Designing a minibinder for a bacterial nucleoside 2-deoxyribosyltransferase

A phenylalanine in a loop rich in charged residues is the landmark of this site on the target, a bacterial nucleoside 2-deoxyribosyltransferase. Helices beside it offer both greasy and polar side chains. All structures and binding outcomes here come from calculation, not from experiment.

Target sequence: MIKVFLGGTCNESTWRDILVNLLEIDYFNPVVDDWTKECMEEEIKQRNSCDYVLYVLTPLMTGTYAIAEAVDDSNKRPEKTLFCYLEKDMNEKGKFPVFSKGQLRSLGQVRSMIKQNGAKTFETLAQIADYLNKVS

Starting binder, 67 residues: SEIEKVAEKALKYYRENIKQDYDIIDVLAPIEFNGKEYGIMFIKLSGKLNIFILLEGKPLRVFTIPQ

Predicted starting complex, target first:
């Protein structure tokens, strides 16, 4: 069965919960409650073994490492690399943060670079699920 | 139940505010009910409308409606 690594924004975003309800394939969720070195090693192992590596970024993003990972993977393994950013999210306080216009401009440039490297990009979770459910 | 009433309100919102020309739709919208602000994720895919009902960043239920 085809398997996708669910990389990208953590920070209590619900994008993974929504996407897995739509997926008909296997997935690996790297988000854990107890961060350990063993968790990091398993994440690297799973990212290498999954058929696809997905990076979804939302306005709940706090770090930038996922961007570097996505660009690097798109250059090295474009056929396995999937990228998406969502303009709006919902946080645990019930608010709906959005990326700023400057952030959207930069994320658009990241998306263009990833696409130019030959990797696939998406605008929505539904598009991701539609693609992944059809590739088997 | 309250969740079912939220879903009914969400479906009304969908019919009134979201263009239905596309085969694939992905919209997140706030919907208030009984003093609570729910997040509703509307996802149309494969001829089905999925209504994800979220409260305080947690998914509570999904309703799937044939299209």

The binder lays its strands across the site, with L28, P30 and E37 against that phenylalanine, the target's F96. Each round mutates the reference, meaning the best design so far, and is compared with it.

Round 1. What follows from D to G at position 21, in a binder loop? Result: the design is predicted to bind more tightly and becomes the reference. Neither residue keeps a steady hold on the target, so contacts do not explain the gain. Glycine may let the loop turn more easily, or shedding a negative charge may help.

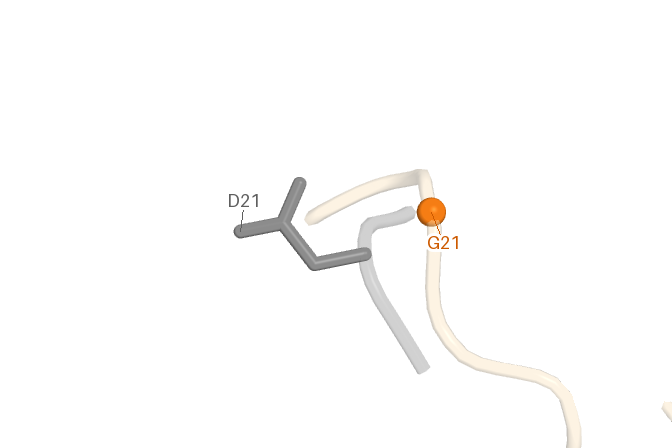
D to G at position 21, with no target residue near enough to draw; close-ups show the old side chain in gray, the new in orange and target residues in blue. Only one of the repeated predictions is pictured each time, with dashes for its possible hydrogen bonds; only those that persist from model to model count as bonds in the text.

Round 2. How does P to L at position 30, in the first strand, fare? Result: predicted affinity decreases, so proline stays. Leucine still rests on the target's F96, and the binder's N50 and P59 pick up the target's L22 and T14, respectively. However, binder L28 loses its backbone hydrogen bond to target K88 and its contact with D89. Proline's rigid ring may keep this strand aligned with the target loop.

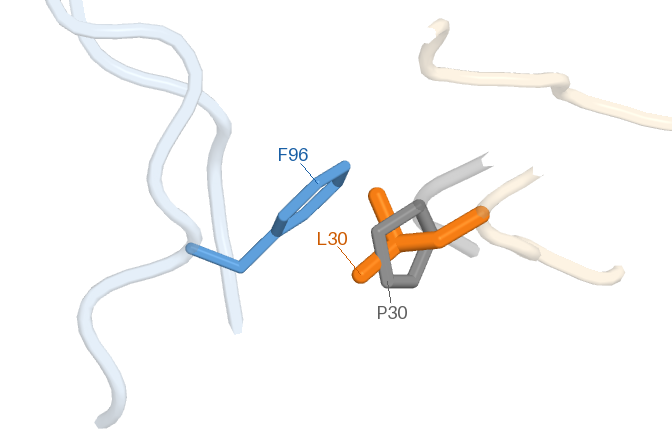
P to L at position 30, beside target F96.

Round 3. What does F to Y at position 52, in the third strand, do? Result: the modelled interface deteriorates sharply, and the mutation is dropped. Phenylalanine lies against I18, N21 and L22 on a target helix. Tyrosine gains a hydrogen bond to N21 but lets go of L22, suggesting that a polar bond is poor payment for disturbing this greasy fit.

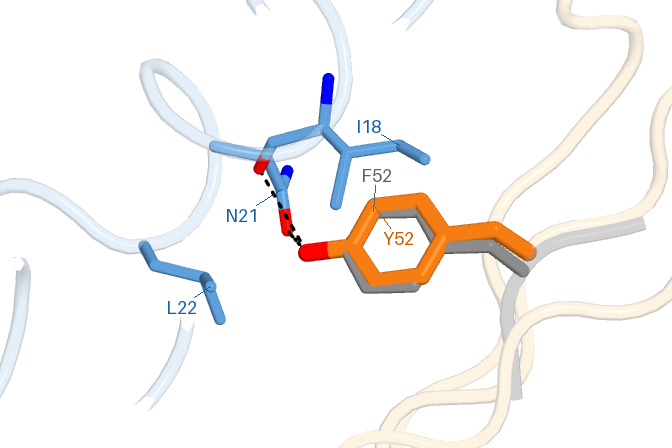
F to Y at position 52, with target I18, N21 and L22.

Round 4. What about M to K at position 41, in the second strand? Result: the predicted effect is positive, and K41 joins G21 in the reference. Both side chains lean on the target's I18, so the contacts leave the gain unexplained. Lysine's carbon stem can stand in for methionine, while its charged tip may suit a site that carries several acidic residues.

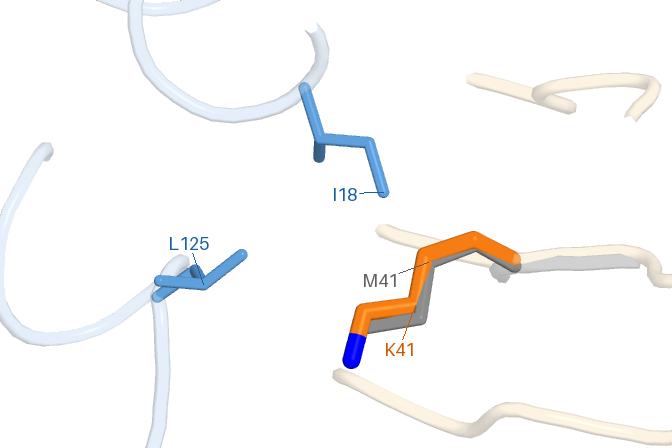
M to K at position 41, with target I18 and L125.

Round 5. What happens with L to K at position 54, in the third strand? Result: the design is predicted to bind far more weakly, so the reference stands. Leucine makes a hydrophobic contact with the target's M90. The lysine variant cannot be placed reliably on the target, perhaps because the new charge is poorly accommodated among its present neighbours.

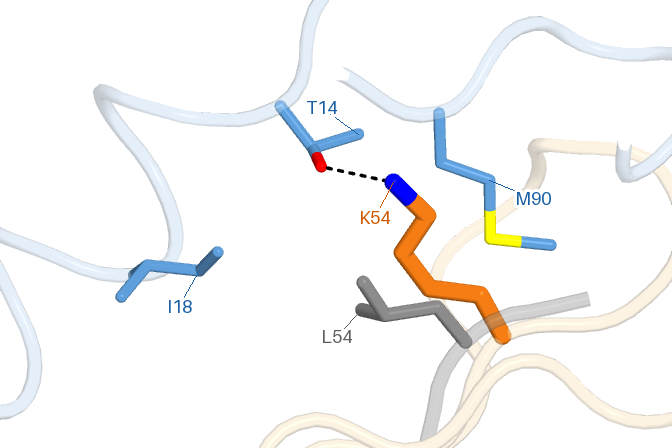
L to K at position 54, with target T14, I18 and M90.

Round 6. How does Y to E at position 22, in a loop, combine with L to K at position 54? Result: predicted affinity decreases steeply, and neither is kept. Binder position 22 has no lasting contact either way. K54 touches the target's M90 and T14 and hydrogen-bonds to T14, but binder E37 leaves target F96, and the backbone bond between binder G57 and target N91 disappears. The grip on the target loop seems to loosen.

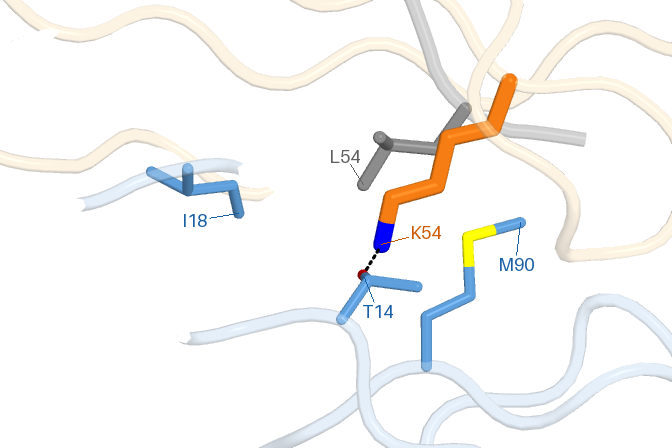
L to K at position 54, with target T14, I18 and M90.

Round 7. What does Y to E at position 22 do alone? Result: predicted affinity is essentially unchanged, and the reference keeps its tyrosine. Neither side chain settles against the target. This points to K54 as the likely source of the loss in round 6.

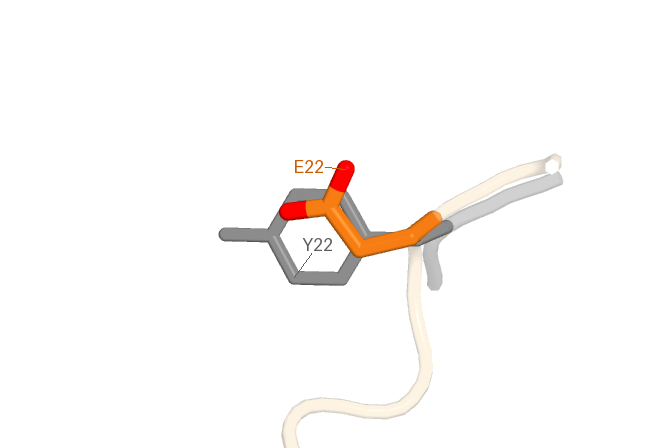
Y to E at position 22, with no target residue in drawing range.

Round 8. What comes of L to Q at position 28, in the first strand, with I to F at position 43, in the second? Result: the pair is expected to hurt badly and is set aside. In the reference, L28 nestles against the target's K88, D89 and F96 and bonds to K88 through its backbone, while I43 touches the target's L22 and A126. The variant has no dependable docked position. Polarity at 28 or bulk at 43 could be responsible, but the two are not separated.

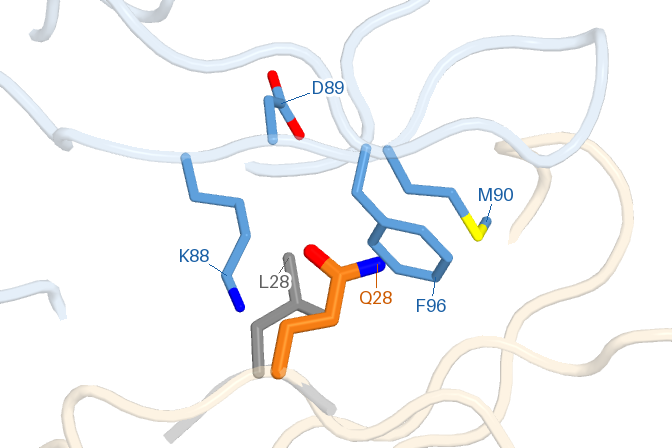
L to Q at position 28, overlaid on the earlier design's pose, with target K88, D89, M90 and F96.

Round 9. How does F to M at position 52 turn out? Result: the predicted effect is strongly negative, so phenylalanine remains. Its fit against the target's I18, N21 and L22 gives way to an uncertain binding arrangement. Methionine is greasy but flexible, and tyrosine is flat but polar at its tip, so this spot appears to favor a rigid, wholly nonpolar ring.

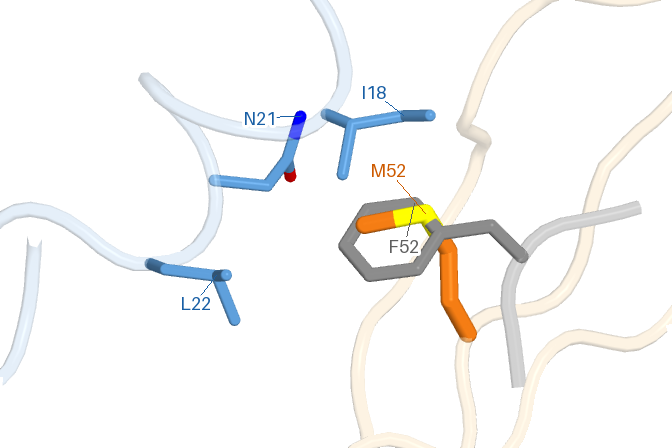
F to M at position 52, with target I18, N21 and L22.

Round 10. What is the effect of D to S at position 26, in the first strand, with E to T at position 37, in the second? Result: the modelled interface deteriorates greatly, and both are discarded. D26 touches the target's T124 and A126 and hydrogen-bonds to the backbone of L125 and A126, whereas serine retains only T124. T37 still meets target F96. Aspartate is well suited to capping exposed backbone NH groups at the start of a helix, so its loss is the likelier cause, though it is not tested alone.

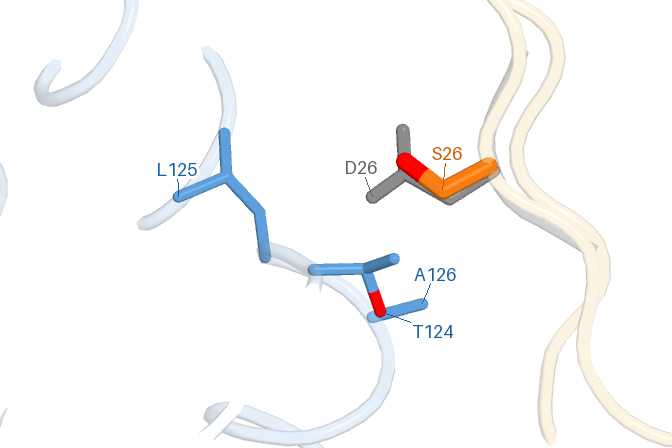
D to S at position 26, with target T124, L125 and A126.

Round 11. What if Y to L at position 38, in the second strand, accompanies F to Y at position 52? Result: the design is predicted to bind much more weakly and is not kept. Y38 only grazes the target's F96, while F52 covers the target's I18, N21 and L22. With both replaced, the binder's placement is unreliable. Tyrosine at 52 is already costly in round 3, so the share due to L38 is unknown.

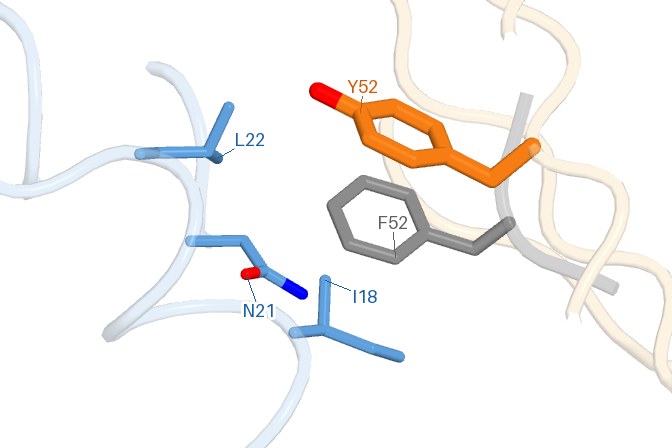
F to Y at position 52, with target I18, N21 and L22.

Round 12. How does D to Y at position 26 fare with P to H at position 59, in a loop? Result: predicted affinity decreases drastically, and the reference holds. D26 bonds to the target backbone at L125 and A126, and P59 rests on target D17, but the variant finds no trustworthy fit. Tyrosine presumably cannot cap the helix as aspartate does, although losing the proline may also matter.

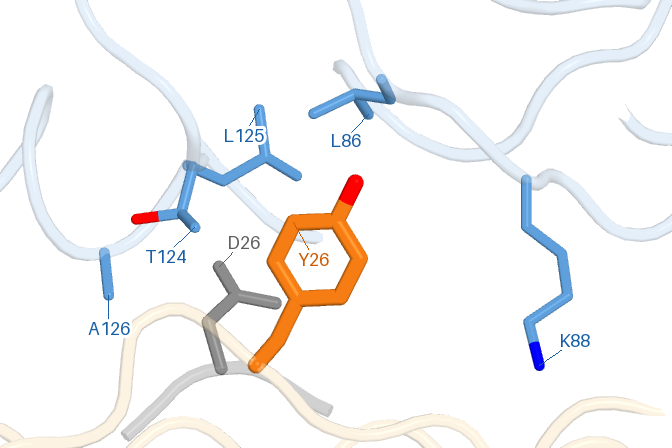
D to Y at position 26, overlaid on the earlier design's pose, with target K88, T124, L125 and A126.

Round 13. What does I to V at position 24, in a loop, do? Result: the mutation is expected to hurt, so isoleucine stays. It spans the target's A126 and D130, whereas valine, a carbon shorter, reaches only A126. The extra reach probably helps cover this helix.

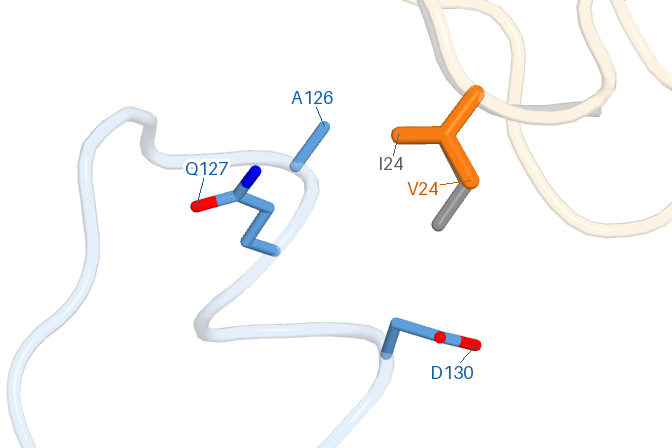
I to V at position 24, with target A126, Q127 and D130.

Round 14. What about T to V at position 64, in the fourth strand? Result: the predicted effect is neutral, and the reference is unchanged. The swap trades a hydroxyl for a methyl at a position that does not steadily engage the target with either residue.

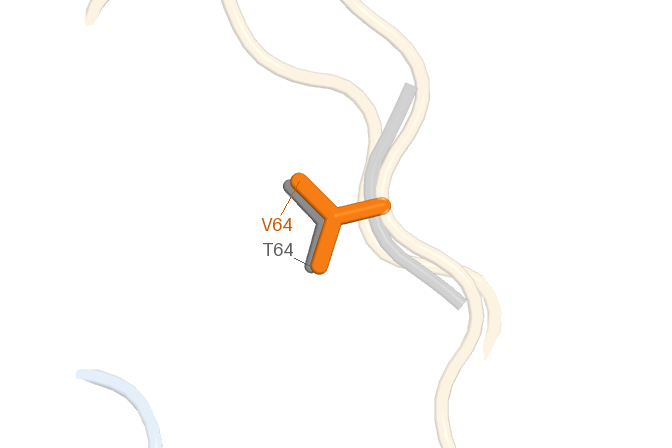
T to V at position 64, with no target residue nearby to draw.

Round 15. What follows from V to T at position 62, also in the fourth strand? Result: the design is predicted to bind far more weakly, so valine is retained. Both residues merely brush the target's N21, and the contact changes lie elsewhere. Binder L28 gains target M90, but binder I24 loses target A126 and D130, and binder D26 loses its bond to the backbone of target L125. The hydroxyl may upset the binder's own packing and shift it on the site.

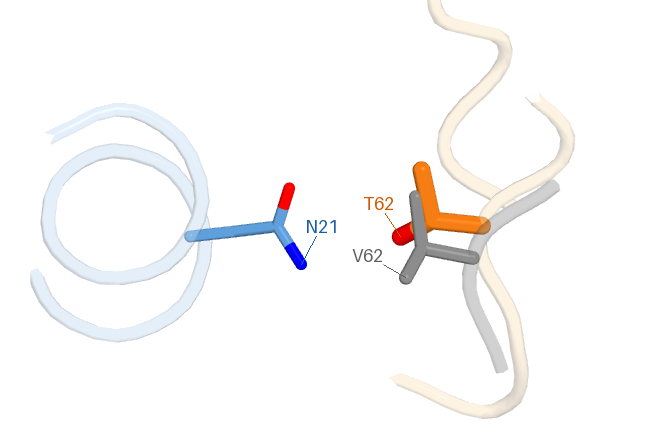
V to T at position 62, beside target N21.

Round 16. What happens when L to K at position 54 comes with K to E at position 58, in a loop? Result: the modelled interface improves, and both enter the reference. K54 keeps leucine's contact with the target's M90, reaches E92 and G94, and forms both a salt bridge with E92 and a hydrogen bond to its backbone. Position 58 gives up a faint touch on target T14. Binder E37 trades target F96 for a salt bridge with K95, binder E56 meets target K93, and binder L28 gains target M90. The backbone bonds from binder L28 to target K88 and from binder G57 to target N91 are lost. Since K54 is unfavorable in rounds 5 and 6, reversing the nearby charge at 58 may let it settle against the target loop. E58 is never tried alone.

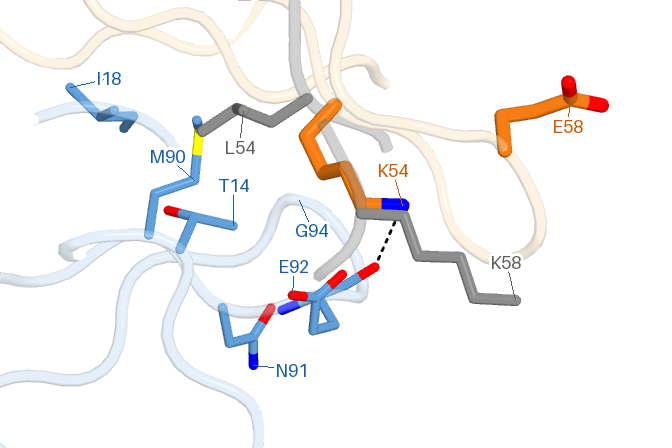
L to K at position 54 and K to E at position 58, with target T14, I18, M90, N91, E92 and G94.

The best design overall comes from round 16 and carries G21, K41, K54 and E58. It is predicted to bind far more tightly than the starting binder, with a confidently modelled interface.

Final binder: SEIEKVAEKALKYYRENIKQGYDIIDVLAPIEFNGKEYGIKFIKLSGKLNIFIKLEGEPLRVFTIPQ

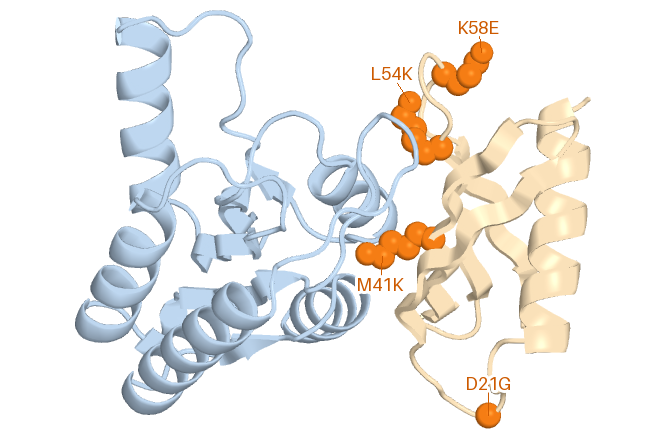
The whole final complex, with the target in pale blue, the binder in pale orange and side chains that differ from the start as orange spheres.

What does this target want from a binder? Over its I18, N21 and L22, the predictions favor phenylalanine at binder position 52, flanked by lysine at 41 and isoleucine at 43. At the target helix beginning with L125, they favor aspartate at 26 to bond with the backbone and isoleucine at 24 to reach D130. Along the target loop, the preferred design has leucine at 28 and proline at 30 against F96, with K54 and E37 pairing with the target's E92 and K95. The support for positions 26, 28, 37 and 43 rests on contacts and paired mutations only.

Away from the main contacts, the predictions favor glycine at binder position 21 and valine at 62, while 22 and 64 tolerate the swaps tried. They argue against tyrosine or methionine at 52, leucine at 30, valine at 24, threonine at 62, and lysine at 54 without glutamate at 58.